# Designing a minibinder for an archaeal JAB domain-containing protein

Target, a JAB domain-containing protein from Archaea: MIQLPDAHTLQFEDATWQNACLAASERRVEDADLLAAQTALAQAGRWDGVYVLSVMAGLETSVLIDAEDRVFIDWGTAGQVTLQPPVGGRLPFKLWVHTHPRFASYWSGTDTNSLSLGARILEAALVLGQPGPKQSKNRSMTEVEDTSKLGDHGPLSQWTDEEPVPWSEWYVLNDIATEGLE

Starting binder, the first reference: MSITLVEYAREVARYREAFEELGIEVFVQREGDRYRLILKPGTEPIVFRISKEEQEEIERILAQ

Co-folded model of the target and the binder:
Amino acid sequence: MIQLPDAHTLQFEDATWQNACLAASERRVEDADLLAAQTALAQAGRWDGVYVLSVMAGLETSVLIDAEDRVFIDWGTAGQVTLQPPVGGRLPFKLWVHTHPRFASYWSGTDTNSLSLGARILEAALVLGQPGPKQSKNRSMTEVEDTSKLGDHGPLSQWTDEEPVPWSEWYVLNDIATEGLE
Amino acid sequence: MSITLVEYAREVARYREAFEELGIEVFVQREGDRYRLILKPGTEPIVFRISKEEQEEIERILAQ
């Protein structure tokens, strides 16, 4: 079963979450509550919450987790967000997450350029969309058993092309309690 | 093991010919007090935000 996350599957803190959602819906991407909520969600691995904020804004967002587990957030346009490692980030990045709000979880041409160029600095990547998260792991930086490849040659052959995990299944795999799921 | 952006720039410089053969420009961009290291394949780049101190060292490395 394919299902998008919705508000009833997230645990909301009172004012902080509501302020973050309001800021997202108004595209106030530099709002402190929004950035704090995204950071906390990323630190907790709650990618469903990160995706929901992106959908509310109608904008792509990016999360980078560096070698020292620091979280860095960028916002983009409705159709793209540039990979922009921040001042002071420690390489390699353990994870680059970005969103496709209300469209498919796939690696676009722009995304594959980023993975190819980032093959020496990214250990893994995650794109959040429909029907759920799609992962790619970099064989050159981590031990990976999956044999799929984003490309036949060059840096893209180092990256897996794993199937998206529907959000409903993702909750089960990550042991996240949800009300009303069957 | 983590590395700094400067250490990574040394790797980029070592492999610059391979990047250029693929049509990927590698350069530092300055705009006022903001500095960026850019890997640009002709479309969307990867854009590293860097400090002034990092920019000076990275430019030296890339000029070799």

Every structure here is computed, and every verdict on binding comes from a prediction rather than a measurement.

## Glu11Tyr

Problem: Glu11, in the binder's first helix, forms a salt bridge with the target's Arg120. What happens with tyrosine there?

Solution: The mutant ranks lower, and its placement on the target is uncertain. It probably suffers from losing this design's only salt bridge to Arg120.

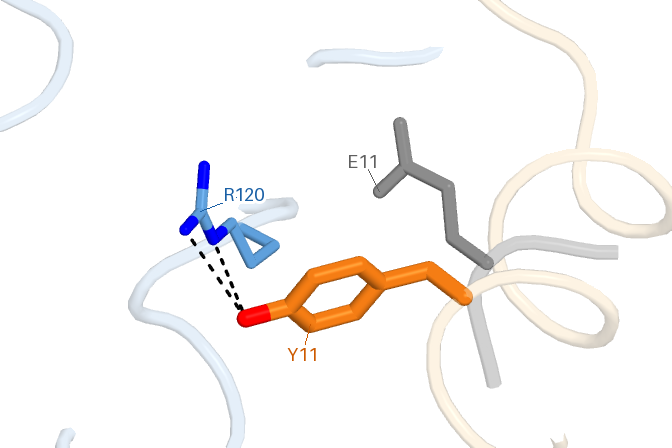
Glu11Tyr beside Arg120, with the old side chain gray, the new one orange and the target blue. Only one of the repeated predictions is pictured each time, with dashes for its possible hydrogen bonds; only those that persist from model to model count as bonds in the text.

## Arg49Tyr

Problem: Arg49, on the binder's third strand, forms a salt bridge with the target's Asp74, hydrogen bonds to the backbones of Gln84, Pro85 and Val87, and rests against Gln84 and Pro86. How does tyrosine compare?

Solution: It ranks lower, with no reliable pose. A neutral ring cannot pair with Asp74 as arginine does, which may explain the drop.

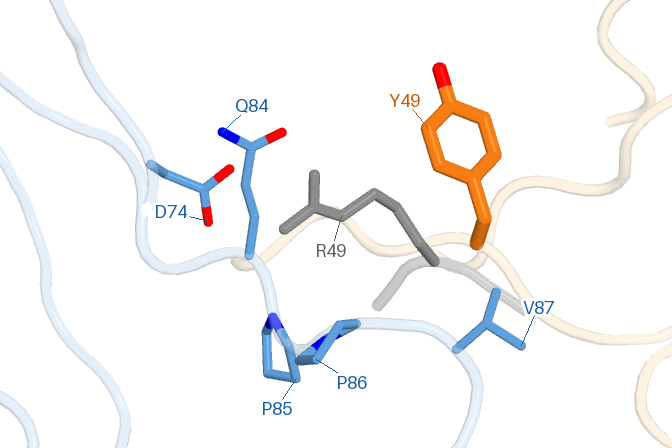
Arg49Tyr laid onto the reference pose, near the target's Asp74 and Gln84 to Val87.

## Phe48Met/Arg49Ile

Problem: The binder's Phe48 lies against the target's Pro85 and Ile121, while Arg49 reaches Asp74. What follows when both become aliphatic?

Solution: This mutant also ranks lower and cannot be placed with confidence. Losing the charge is a plausible cause, though losing the ring may contribute.

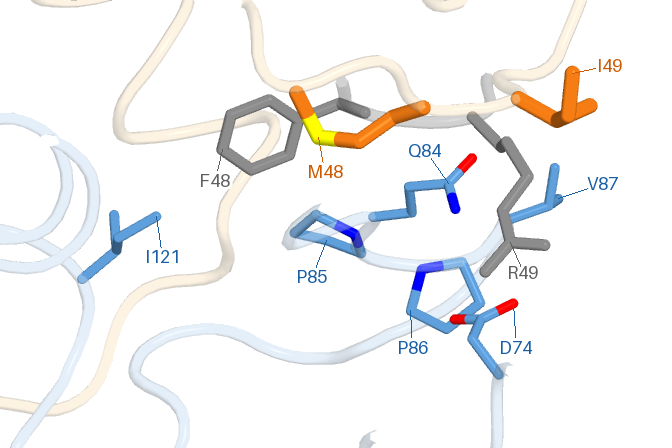
Phe48Met/Arg49Ile laid onto the reference pose, with the target's Asp74, Pro85 and Ile121.

## Pro41Arg

Problem: Pro41, in a binder loop, touches Leu117 on a target helix. What does a long, charged side chain do here?

Solution: The mutant ranks far higher and becomes the reference. Arg41 keeps the Leu117 contact and hydrogen bonds to the target's Ser116 and, through its own backbone, Asn113, while the binder's Thr43 gives up its bond to Asn113. Arginine likely suits this mixed surface by offering both a hydrocarbon stem and a polar tip.

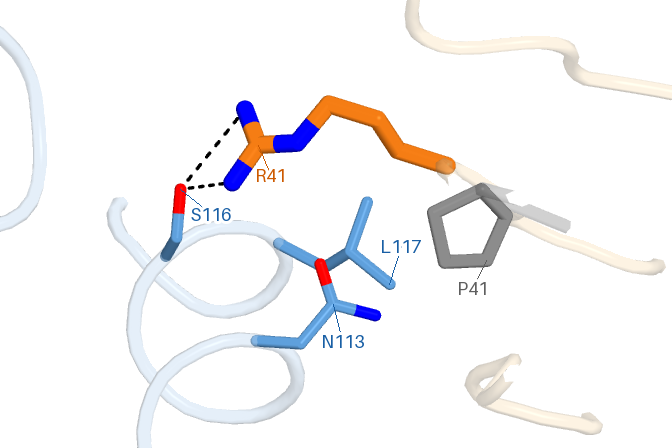
Pro41Arg with the target's Asn113, Ser116 and Leu117.

## Arg41Thr

Problem: The binder's Arg41 now engages the target's Asn113, Ser116 and Leu117. How does a short polar residue fare?

Solution: Threonine ranks lower. It still touches Leu117 but makes neither hydrogen bond, suggesting that polarity needs sufficient reach here.

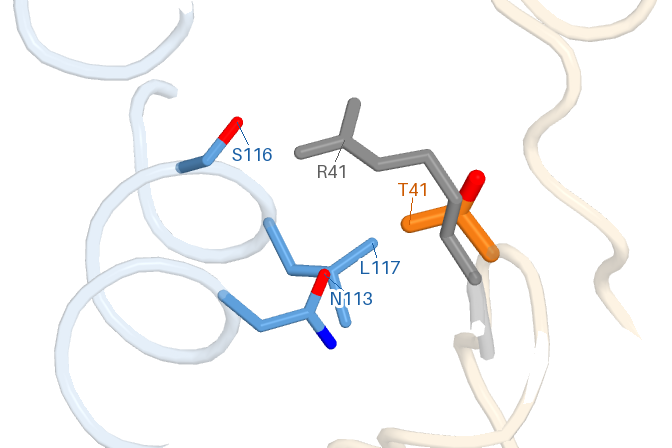
Arg41Thr with the target's Asn113, Ser116 and Leu117.

## Arg49Trp/Glu54Asn

Problem: The binder's Arg49 pairs with the target's Asp74, and Glu54, in its second helix, only grazes the target's Val87. What comes of replacing both?

Solution: The result ranks far lower, without a dependable pose. The two effects cannot be separated, but earlier Arg49 replacements make the lost salt bridge the likelier cause.

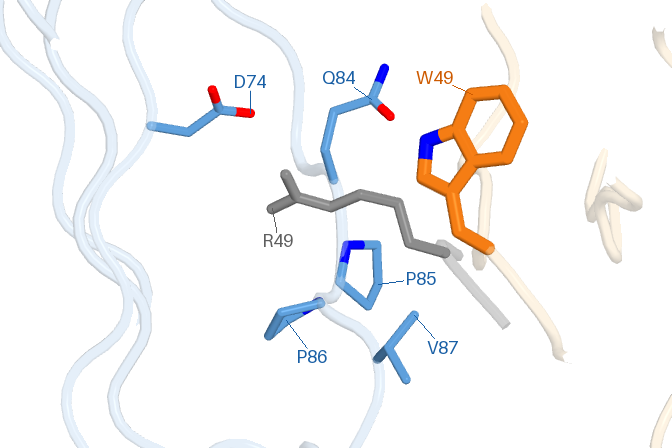
Arg49Trp near the target's Asp74 and Gln84 to Val87.

## Glu44Gln

Problem: Glu44, in a binder loop, hydrogen bonds to the target's Gln80, touches Thr110 and bonds through its backbone to Asn113. Does its charge matter?

Solution: The mutant ranks about level, so the reference stays. Gln44 keeps the Thr110 and Asn113 contacts but loses Gln80, so that bond and the charge both seem dispensable.

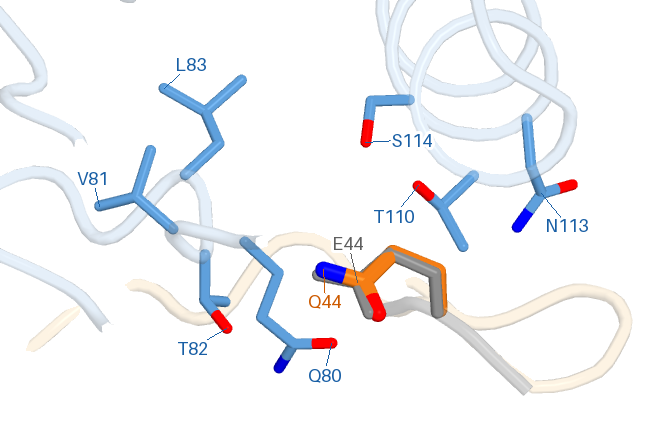
Glu44Gln with the target's Gln80, Thr110 and Asn113.

## Leu22Glu/Leu39Met

Problem: Leu22, in the binder's first helix, has no consistent target contact, and Leu39, on its second strand, only brushes the target's Leu117 and Ile121. What do glutamate and methionine bring?

Solution: The pair ranks higher and is carried forward. Glu22 takes over the salt bridge to the target's Arg120 from Glu11, and Met39 settles against Leu117. The binder's Phe19, Glu44 and Phe48 also gain packing on Arg120, Asn113 and Phe93, respectively. Better charge placement, closer packing or both could be responsible.

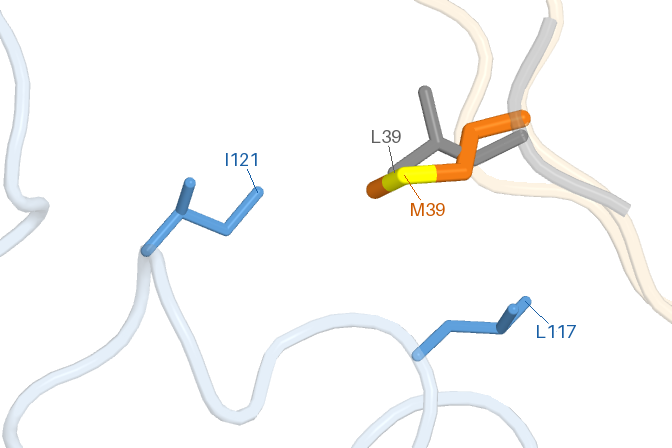
Leu39Met with the target's Leu117 and Ile121.

## Ile24Phe

Problem: Ile24, in a binder loop, leans on the target's Leu117. How does an aromatic ring compare?

Solution: It ranks lower. Phe24 still meets Leu117, but the Glu22 salt bridge disappears, along with the binder's packing on the target's Asn113 and Phe93. The bulkier ring may shift its neighbors.

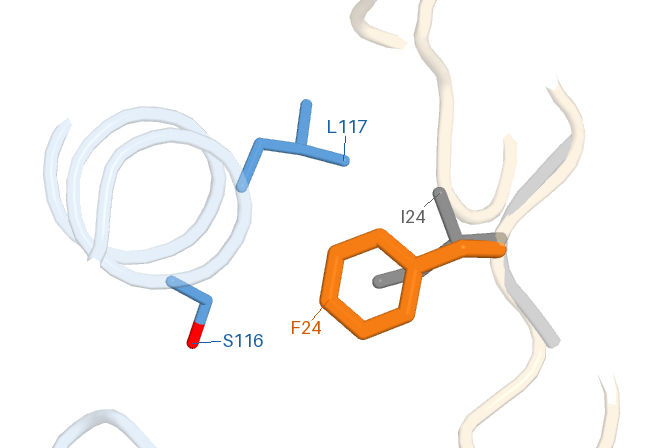
Ile24Phe with the target's Ser116 and Leu117.

## Thr4Asn/Val47Pro

Problem: The binder's Thr4 hardly touches the target's Arg90 and Leu91. Val47, on the third strand, contacts the target's Thr82 and pairs backbone to backbone with Leu83. What happens when both change?

Solution: The mutant ranks far lower, and no trustworthy pose emerges. Proline lacks a backbone NH and may disrupt the strand pairing, although Asn4 could share the blame.

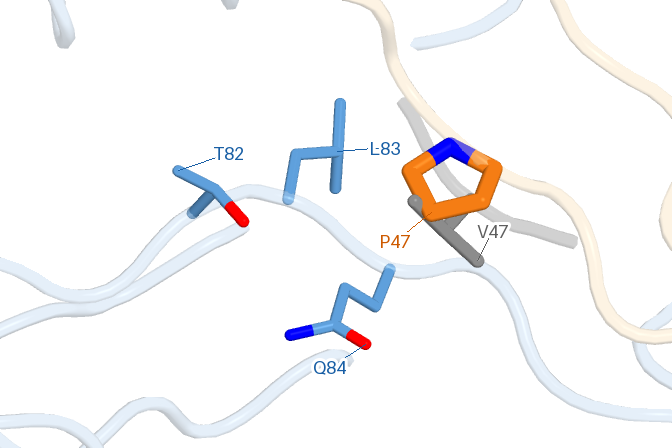
Val47Pro with the target's Thr82, Leu83 and Gln84.

## Glu11Tyr/Glu44Thr

Problem: The binder's Glu11 now has no stable target contact, while Glu44 meets the target's Gln80, Thr110 and Asn113. How do tyrosine and threonine fare together?

Solution: The ranking is essentially unchanged, and neither is kept. Tyr11 lies against the target's Arg120 as Phe19 loses that contact, and Thr44 touches Thr110 and Asn113 without hydrogen bonds. Glu11 is probably easier to replace now that Glu22 supplies the salt bridge.

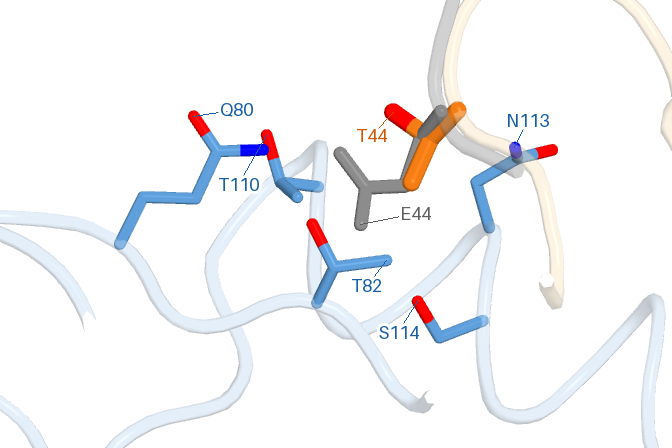
Glu44Thr with the target's Gln80, Thr110 and Asn113.

## Met1Ser

Problem: The binder's first residue skims the target's Leu91 and Pro92. Does shortening it make a difference?

Solution: The mutant ranks about even with the reference, which stays. Ser1 is just as peripheral, and the binder's Phe48 loses the target's Phe93 at no apparent cost.

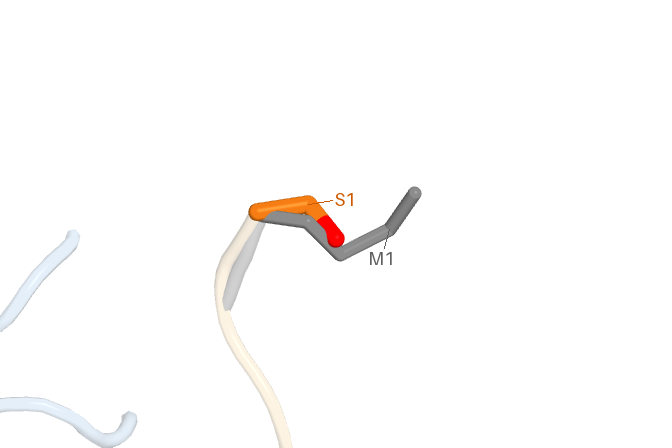
Met1Ser, with no target residue near enough to draw.

## Ile46Asp

Problem: Ile46, on the binder's third strand, sits against the target's Leu83, Pro85 and Leu117. What does aspartate do there?

Solution: It ranks far lower, leaving the pose unresolved. The likely cost is placing a charge among nonpolar side chains that cannot replace its bonds to water.

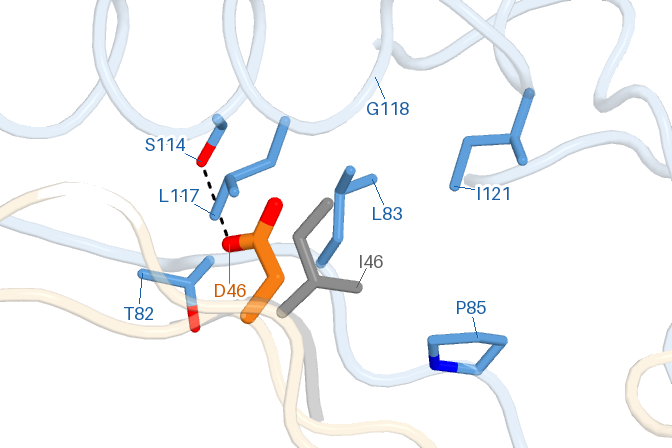
Ile46Asp with the target's Leu83, Pro85 and Leu117.

## Ile3Met/Glu11Tyr

Problem: The binder's Ile3 touches the target's Leu91 and pairs with its backbone, while Glu11 has no lasting partner. How does this combination compare?

Solution: It ranks lower. Met3 keeps both interactions and Tyr11 hydrogen bonds to the target's Arg120, but the binder's Arg41 slips off Leu117. These contacts do not clearly explain the drop or assign it to either mutation.

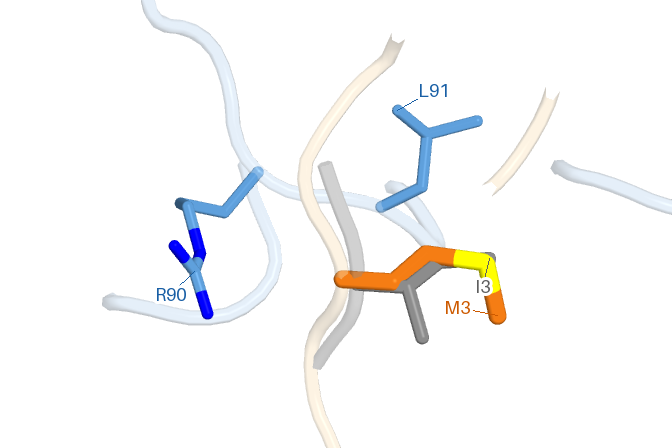
Ile3Met with the target's Arg90 and Leu91.

## Ser2Arg/Arg41Leu

Problem: The binder's Ser2 hydrogen bonds to the target's Glu68 and Arg90, and Arg41 to its Asn113 and Ser116. What follows from these two swaps?

Solution: The mutant ranks far lower. Arg2 bonds to the target's Ala67 backbone instead and comes near the like-charged Lys94. Leu41 touches the target's Asn113 and Leu117 without hydrogen bonding, and the Glu22 salt bridge is lost. Repulsion and missing polar contacts may both contribute.

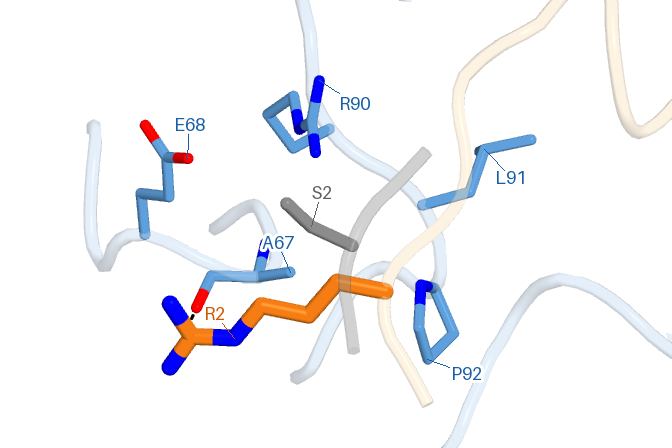
Ser2Arg with the target's Ala67, Glu68 and Arg90.

## Tyr8Phe

Problem: Tyr8, in the binder's first helix, rests on the target's Leu91 and Ile121. Does its hydroxyl matter?

Solution: The two rank about the same, and Tyr8 stays. Phe8 keeps both contacts, which suggests the ring does the work.

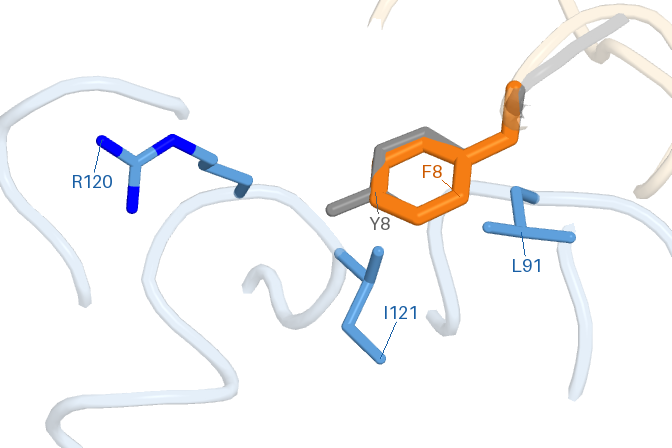
Tyr8Phe with the target's Leu91, Arg120 and Ile121.

## Met39Ile/Val47Tyr

Problem: The binder's Met39 touches the target's Leu117, while Val47 contacts Thr82 and pairs with the Leu83 backbone. How do isoleucine and tyrosine fare?

Solution: Together they rank far lower. Ile39 reaches the target's Leu117 and Ile121, but Tyr47 loses the backbone pairing and scarcely meets the target. Other contacts rearrange, with the Arg120 salt bridge passing from Glu22 back to Glu11. Disturbed strand pairing is a plausible cause, though neither mutation is tested alone.

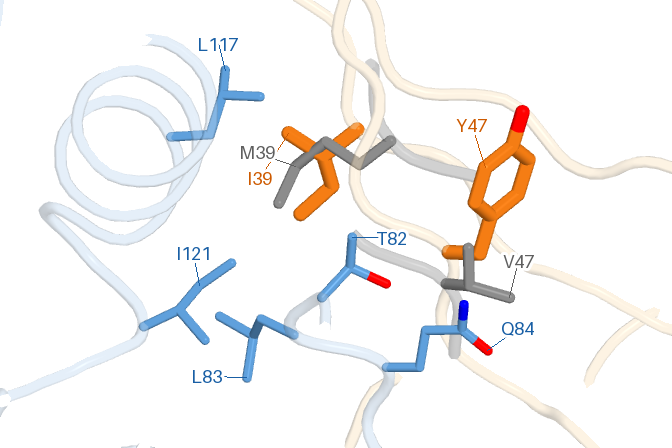
Met39Ile/Val47Tyr with the target's Thr82, Leu83, Leu117 and Ile121.

## The final design

The best design carries Leu22Glu/Leu39Met/Pro41Arg. It ranks far higher than the start, with a confidently predicted interface.

Final binder: MSITLVEYAREVARYREAFEEEGIEVFVQREGDRYRLIMKRGTEPIVFRISKEEQEEIERILAQ

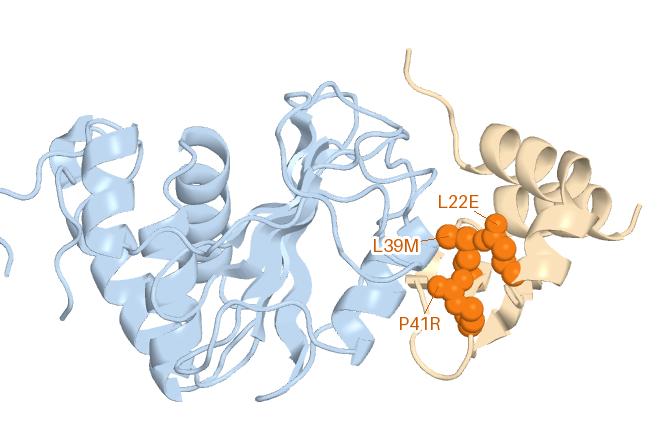
The final complex, with the target pale blue, the binder pale orange and the changed side chains as orange spheres.

## What this target wants

The predictions favor a binder strand paired with the target's backbone between Leu83 and Val87. On that strand, they favor nonpolar Ile46 against the target's Leu83, Pro85 and Leu117, and Arg49 opposite its Asp74. Val47 and Phe48 look worth keeping, although each was changed only alongside another residue.

Along the target's helix, the clearest predicted gain comes from the binder's Arg41, which spans Asn113, Ser116 and Leu117. The predictions also favor an acidic partner for the target's Arg120 and aliphatic packing on Leu117, supplied by the binder's Glu22, Ile24 and Met39. Near the target's Arg90 and Leu91, the best design keeps a small, polar Ser2, a nonpolar Ile3 and an aromatic ring at position 8.

Binder positions 1 and 44 appear tolerant. The predictions disfavor aspartate at 46, an uncharged residue at 49, a shorter side chain at 41 and phenylalanine at 24. With less certainty, they argue against proline or tyrosine at 47 and positive charge at 2.